# Swapping side chains on a minibinder for a bacterial acyltransferase

The target is bacterial acyl-[acyl-carrier-protein]--UDP-N-acetylglucosamine O-acyltransferase.

Target sequence: MSKYPLANVHPDAVIGKDVIIEPFSTIKEDVIIGDGCWIGPNSIIWEGARLGKNVKVFPGASVSSIPQDLKFAGEKTETFIGDNTVIREFVTISRGTADKHKTVIGSNCLLMAYVHIAHDCTFPNNGVGANPATVSDDHIFLNG

Starting binder: SSPKEIVKDLKKAKEKYSKDSGFSKNPSPEMRVRGAFYLLALDLKDEKNWSDDELIDWFESQWKKYMKLSEEEQKEVIKEVFG

Here is the predicted structure of the unmutated complex.
């Protein structure tokens, strides 16, 4: 039995201390997860994800997914998620492309259910992304 | 920076995360190094009160320094830090 029962954690992932990975979640290769994170059931953490400390990923979220850019050709890019950020249900976050090579979500953010963060976007710390929202290059729309 | 400085930083990170030993038979040598730098960056951010940008810049910088080492030097770093 793996350390994370009923979860699919790739052996090439690097997982910090005190991380909880719930059943039916998937952690791909080329993923680094900081201390104290909670990865909720039925979530997927794709290649290139770099999670800070105490990040919470709620069920159904898809972090560092393949960019929805037709020019993306499989290049190796990253998604950074800052400390204490909460990623609610069914949020999607695409990793970077050759354009900026990374997508960055700052620390202490709240991305509410069904928010989409586009590739190569920078979402500043202490931000709130609210549904319905699409966040793309340098522009963030908050529904208050 | 020199291989010795890189080894010093990586040993610090390895000692911290190897105590939880969720990594047995685990990451490729490259991911062990990349992961160690990132986990160390997270701790340094707390210690030095870095911004998210400062953490990312430091992490990318350390990785670039490691990747500039010769293949032989990289093997020596991995051997000395991870065995």

Every structure and binding outcome here is computed rather than measured.

## R34W

Problem. Binder Arg34, on helix 2, forms a salt bridge with the target's Glu78 but sits near its like-charged Arg50. Would R34W tighten or loosen the predicted grip?

Solution. Loosen it. Tryptophan packs against target Ile32, Arg50 and Glu78, which apparently cannot make up for the lost charge. The starting design remains the baseline, our best so far.

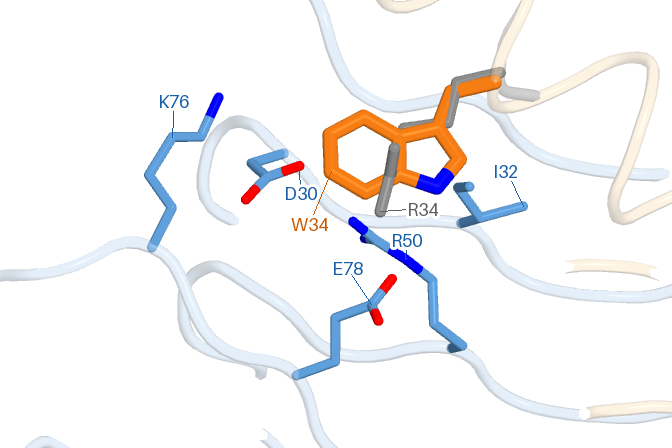
R34W near target Ile32, Arg50 and Glu78, with the old side chain gray, the new one orange and target residues blue. Throughout, dashed lines are the polar contacts of just the one model drawn; the text counts only contacts that most of the models share.

## S28D and Y38I

Problem. The binder's loop residue Ser28 hydrogen-bonds to target Asp12. Its Tyr38, on helix 2, rests against target Ile32, Arg50, Leu51 and Phe80 and bonds to Arg50's backbone. Is predicted binding better after S28D and Y38I, or not?

Solution. It is far worse, with no reliable docking. Aspartate may repel Asp12, and isoleucine lacks tyrosine's reach and hydroxyl. Either could be responsible.

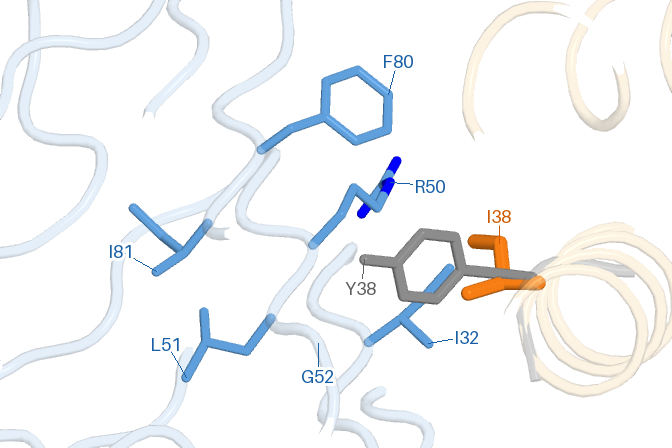
Y38I overlaid on the baseline pose, near target Ile32, Arg50, Leu51 and Phe80.

## S28A

Problem. Binder Ser28 holds target Asp12 through both side chain and backbone. How does S28A alone affect recognition of the target?

Solution. Predicted recognition suffers. Only the backbone bond survives, suggesting that the hydroxyl matters. Binder Met31 also leaves Asp12, and binder Lys16 loses its salt bridge to target Asp35.

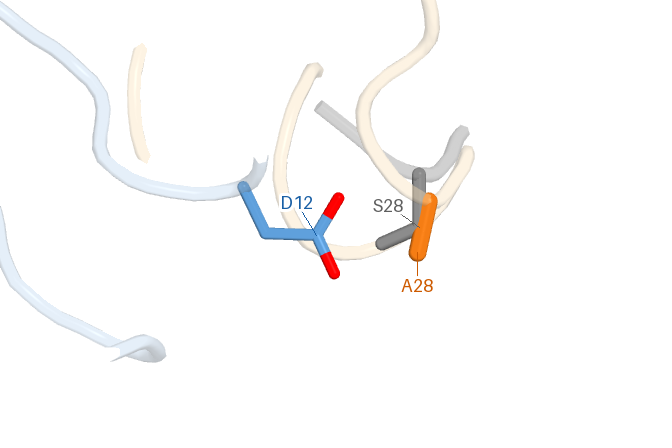
S28A beside target Asp12.

## Y17N and M31F

Problem. Binder Tyr17, on helix 1, touches target Val14, while Met31, on helix 2, lies across target Asp12, Val14, Asp30 and Ile32. Would Y17N with M31F tighten or loosen the grip?

Solution. Loosen it greatly, in a prediction that finds no dependable pose. Asparagine offers less nonpolar surface, and a rigid ring may not fit where methionine bends, but we cannot separate the effects.

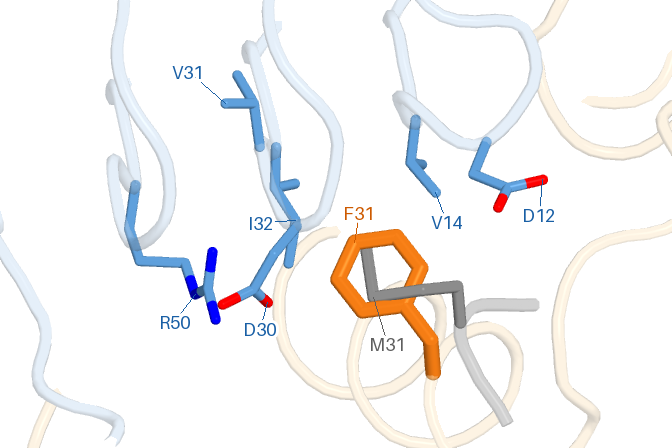
M31F near target Asp12, Val14, Asp30 and Ile32.

## P27M and F59A

Problem. The binder's loop residue Pro27 sits against target Asp12 and Val14, and its Phe59, on helix 3, meets target Phe80. Is binding better after P27M and F59A, or not?

Solution. Predicted binding is much worse, and the binder's placement is uncertain. Alanine gives up an aromatic contact, and methionine may let the loop move. Neither swap can be singled out.

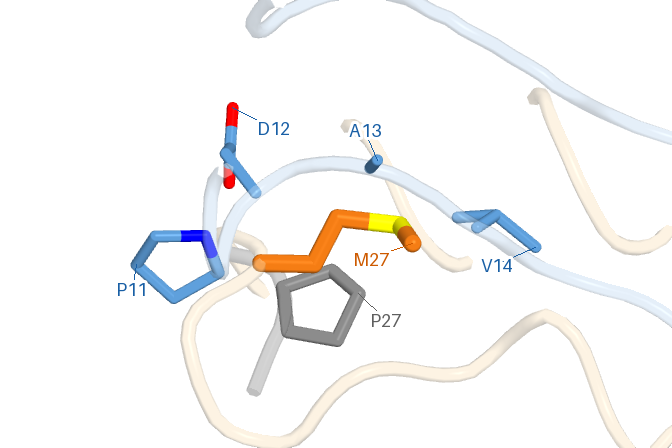
P27M overlaid on the baseline pose, near target Asp12 and Val14.

## K45L

Problem. Binder Lys45, on helix 2, pairs with target Asp83. What does K45L do to recognition?

Solution. Recognition is predicted to decline. Leucine only grazes Asp83, and the bridge from binder Lys16 to target Asp35 goes too. A carboxylate has little to gain from a hydrocarbon neighbour, which probably explains the drop.

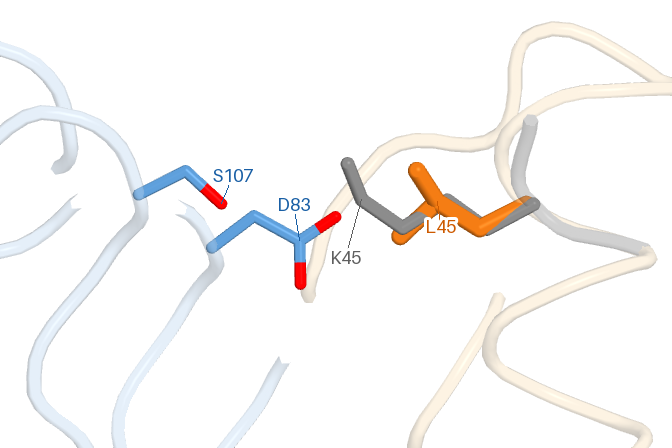
K45L near target Asp83 and Ser107.

## P27Y

Problem. Return to binder Pro27, packed against target Asp12 and Val14. Would P27Y tighten or loosen the modelled grip?

Solution. Loosen it sharply, leaving no trustworthy pose. Tyrosine's long, rigid side chain may be hard to accommodate here, though no contacts are available to confirm that.

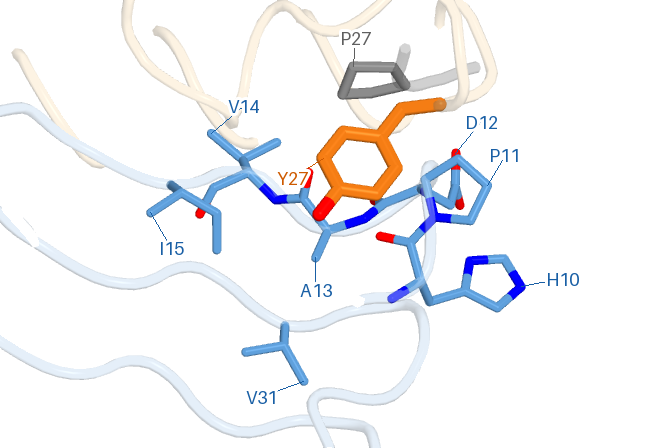
P27Y overlaid on the baseline pose, near target Pro11, Asp12, Ala13 and Val14.

## D43I

Problem. Binder Asp43, on helix 2, bridges to target Lys53 but lies near the target's acidic Asp35. Is predicted binding better after D43I, or not?

Solution. No, it is far worse. Isoleucine makes no lasting target contact. Binder Ser24 gains a bond to target Pro11's backbone, while binder Pro27 slips off target Asp12. The salt bridge seems to be worth much more than relief from repulsion.

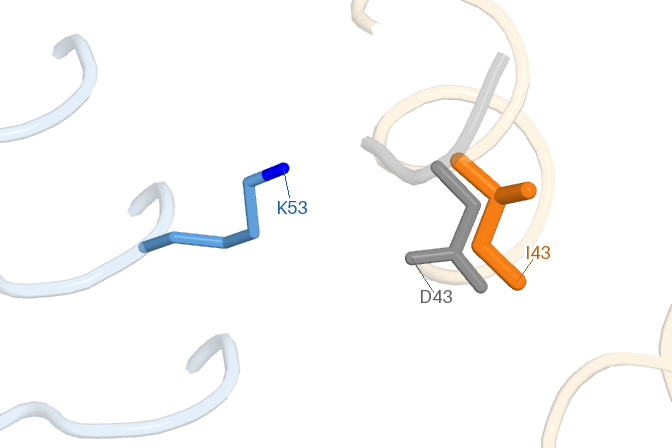
D43I beside target Lys53.

## S28R and D52S

Problem. Binder Ser28 bonds to target Asp12. Binder Asp52, on helix 3, nestles against target Gly106 and Ser107, bonding to the latter's side chain and backbone. How do S28R and D52S affect recognition?

Solution. Predicted recognition suffers. Arginine keeps the backbone bond and leans on Asp12 without forming a salt bridge, while the new serine only brushes its neighbours. Contacts also shift along binder helix 1. Lost hydrogen bonds at either site could be the cause.

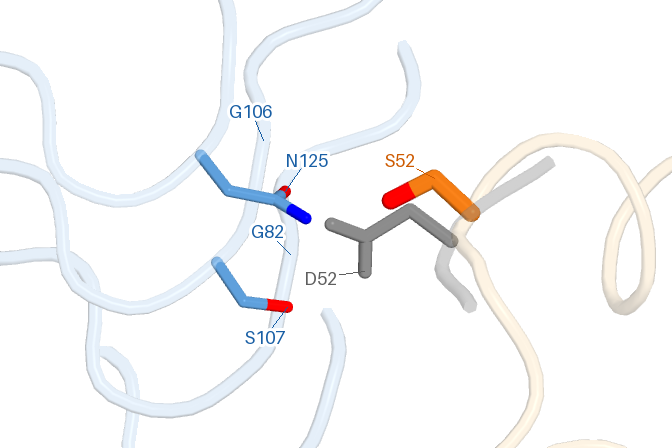
D52S near target Gly106, Ser107 and Asn125.

## K12R and R34K

Problem. Binder Lys12, on helix 1, has no consistent target contact, and binder Arg34 pairs with target Glu78 near Arg50. Would K12R with R34K tighten or loosen the predicted grip?

Solution. Tighten it, and this variant becomes the baseline. Binder Arg12 stays out of contact, but Lys34 bridges to target Asp30 and packs on Ile32, despite the nearby positive Arg50 and Lys76. Binder Glu30 now pairs with target Lys76, and binder Tyr38 adds a bond to target Leu51's backbone. Lysine may fit this mixed patch better, though neither swap is tested alone.

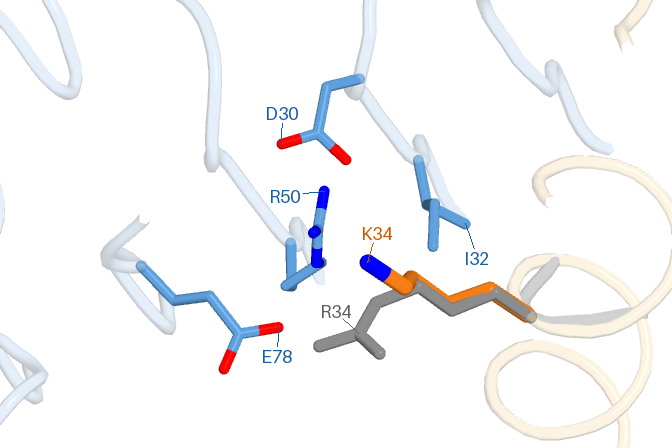
R34K near target Asp30, Ile32, Arg50 and Glu78.

## M31K

Problem. Binder Met31 covers the target's nonpolar Val14 and Ile32 and its acidic Asp12 and Asp30. Is binding better after M31K, or not?

Solution. It is predicted to be worse. Lysine touches only the aspartates. Binder Lys34 switches from target Asp30 to Glu78, binder Glu30 loses its bridge, and binder Ser28 loses its side-chain bond. Despite the acids nearby, this position seems to need nonpolar packing.

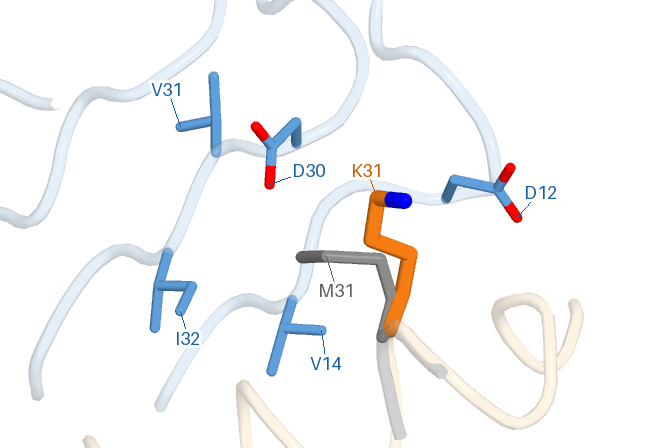
M31K near target Asp12, Val14, Asp30 and Ile32.

## P27H

Problem. Binder Pro27 still rests on target Asp12 and Val14. What is the effect of P27H on recognition?

Solution. Predicted recognition improves, so His27 joins the baseline. It keeps both contacts and hydrogen-bonds to target Ala13's backbone. The backbones of binder Asp20 and Gly22 also gain bonds to target Lys3 and Ile15, respectively. Unlike proline or the longer tyrosine, histidine may put a donor at a suitable distance.

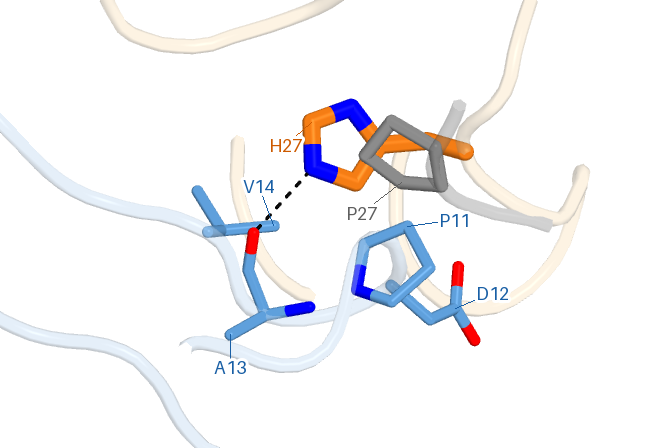
P27H near target Asp12, Ala13 and Val14.

## D52S and F59L

Problem. On helix 3, binder Asp52 bonds to target Ser107 and binder Phe59 packs on target Phe80. Would D52S with F59L tighten or loosen the grip?

Solution. Loosen it, the prediction says. Both replacements make only glancing contact. Binder Lys34 and Leu39 come off target Ile32, and Lys34 loses its bridge to target Asp30. The smaller side chains probably fall short, though their shares of the loss are unknown.

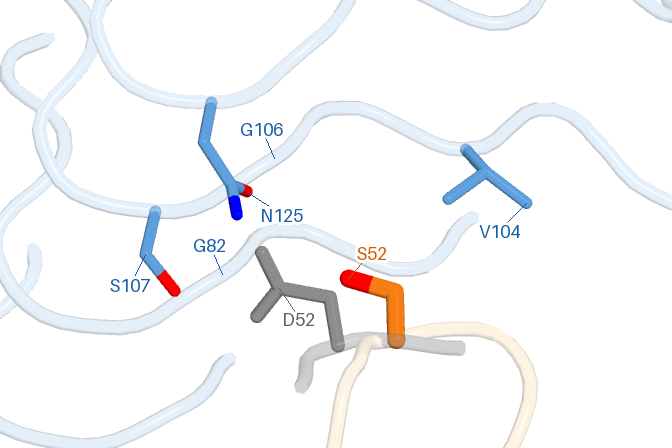
D52S near target Val104, Gly106, Ser107 and Asn125.

## S28Y

Problem. Binder Ser28 retains its hydrogen bonds to target Asp12. Is predicted binding better after S28Y, or not?

Solution. No, it is worse. Tyrosine leans on Asp12 without either bond, and binder Lys16 and Glu30 lose their salt bridges. Together with the alanine variant, this suggests that the site prefers a hydroxyl close to the backbone.

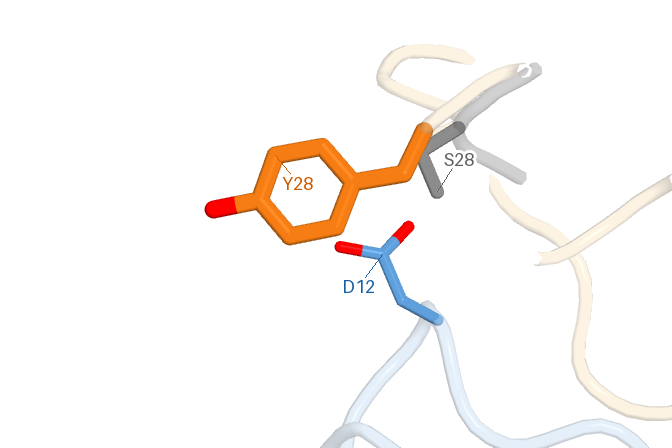
S28Y beside target Asp12.

## G22T

Problem. The binder's loop residue Gly22 makes a backbone-to-backbone hydrogen bond with target Ile15. How does G22T affect recognition?

Solution. Recognition is predicted to improve, and Thr22 enters the baseline. Threonine bonds to Ile15's backbone and also packs against that residue, a plausible benefit of carrying both a hydroxyl and a methyl. Binder Ser21 replaces Asp20 in bonding to target Lys3, while binder Lys16 gives up a backbone bond to target Lys17.

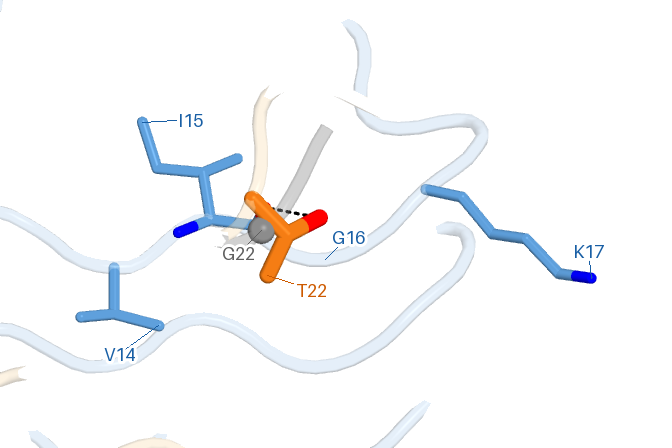
G22T near target Val14, Ile15, Gly16 and Lys17.

## T22S and Y38L

Problem. Binder Thr22 holds target Ile15. Binder Tyr38 packs on target Ile32, Arg50, Leu51 and Phe80, and now bonds to the backbones of Arg50, Leu51 and Gly52. Would T22S with Y38L tighten or loosen the predicted grip?

Solution. Loosen it drastically, with no convincing pose. Serine drops a methyl, while leucine drops a ring and its hydrogen-bonding hydroxyl. The latter looks costlier, but Tyr38 is never swapped alone.

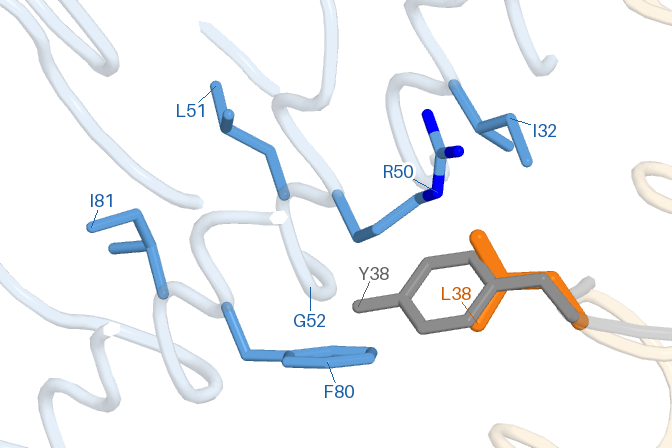
Y38L overlaid on the baseline pose, near target Ile32, Arg50, Leu51, Gly52 and Phe80.

## S21D

Problem. The binder's loop residue Ser21 hydrogen-bonds to target Lys3. Is binding better after S21D, or not?

Solution. Not better; predicted binding is about the same, so serine stays. Aspartate forms a salt bridge with Lys3, perhaps merely trading one polar contact for another of similar value.

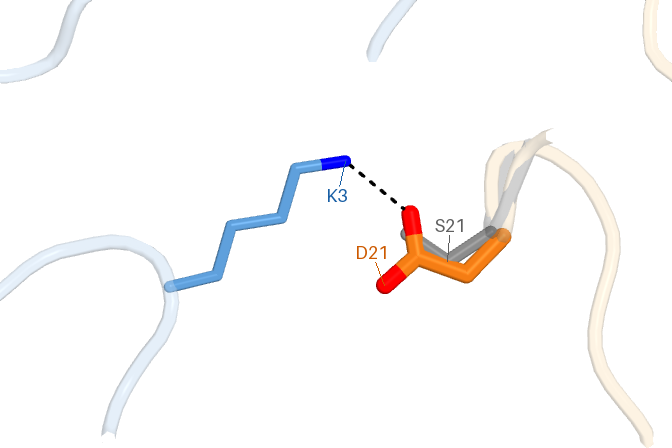
S21D beside target Lys3.

## N26H

Problem. The binder's loop residue Asn26 only skims target Pro11 and Asp12. What does N26H do to recognition?

Solution. Predicted recognition looks essentially the same, and asparagine stays. Histidine is just as loosely engaged, so this position probably contributes little.

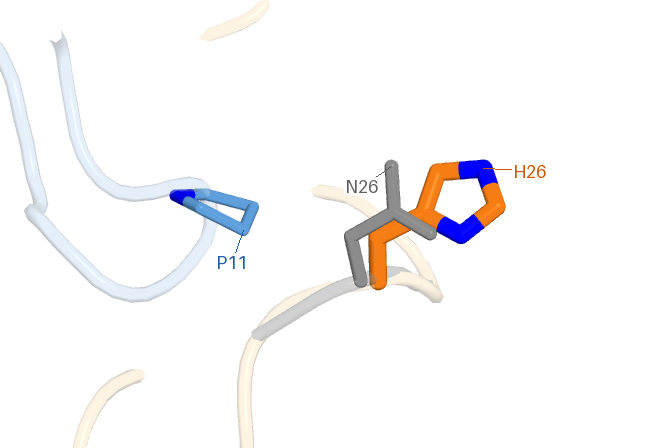
N26H beside target Pro11.

## H27K

Problem. Binder His27 packs on target Asp12 and Val14 and bonds to Ala13's backbone. Would H27K tighten or loosen the predicted grip?

Solution. Neither, likely, so histidine stays. Lysine gives up the packing but bonds to the backbones of target Pro11 and Ala13, while other contacts come and go. Reaching the target's backbone with a donor may be what both residues offer.

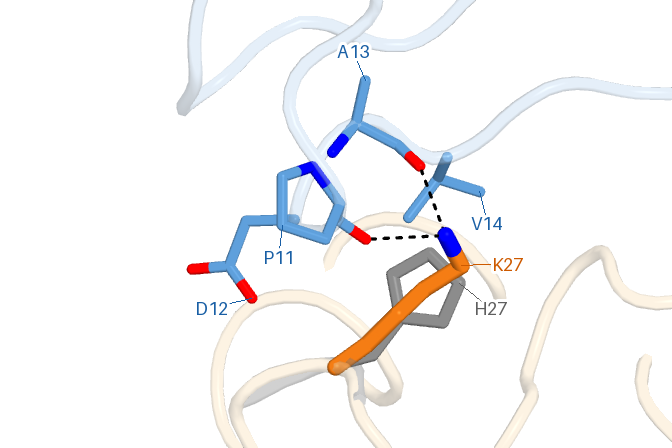
H27K near target Pro11, Asp12, Ala13 and Val14.

## What this target wants

The best design carries K12R, G22T, P27H and R34K. It is predicted to bind far better than the starting design, with a confidently modelled interface.

Final binder: SSPKEIVKDLKRAKEKYSKDSTFSKNHSPEMRVKGAFYLLALDLKDEKNWSDDELIDWFESQWKKYMKLSEEEQKEVIKEVFG

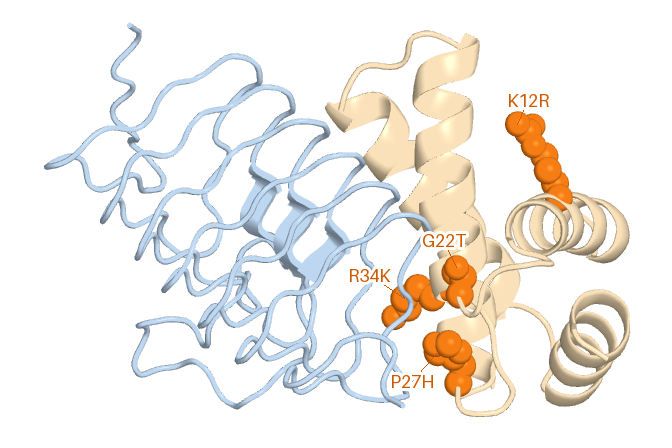
The final complex, with the target pale blue, the binder pale orange and side chains that differ from the start as orange spheres.

In the binder's loop, the predictions favor side chains that hydrogen-bond to the target: threonine at 22 for Ile15, histidine or lysine at 27 for the backbone around Ala13, and serine at 28 for Asp12. Positions 21 and 26 tolerate the swaps tried.

On helix 2, they favor nonpolar Met31 over the target's Val14 and Ile32, with Asp43 and Lys45 answering the charges of target Lys53 and Asp83. Lysine at 34, introduced alongside Arg12, packs on target Ile32, although its bridge to Asp30 is absent from the final model. Tyr38 appears central, combining broad packing with bonds to the target's backbone. On helix 3, Asp52 holds target Ser107 and Phe59 meets target Phe80. The evidence for keeping binder Tyr38, Asp52 and Phe59 comes from paired swaps and is less direct.

The predictions argue against replacing salt bridges with hydrophobic side chains, putting lysine at 31, or placing tyrosine at 27 or 28.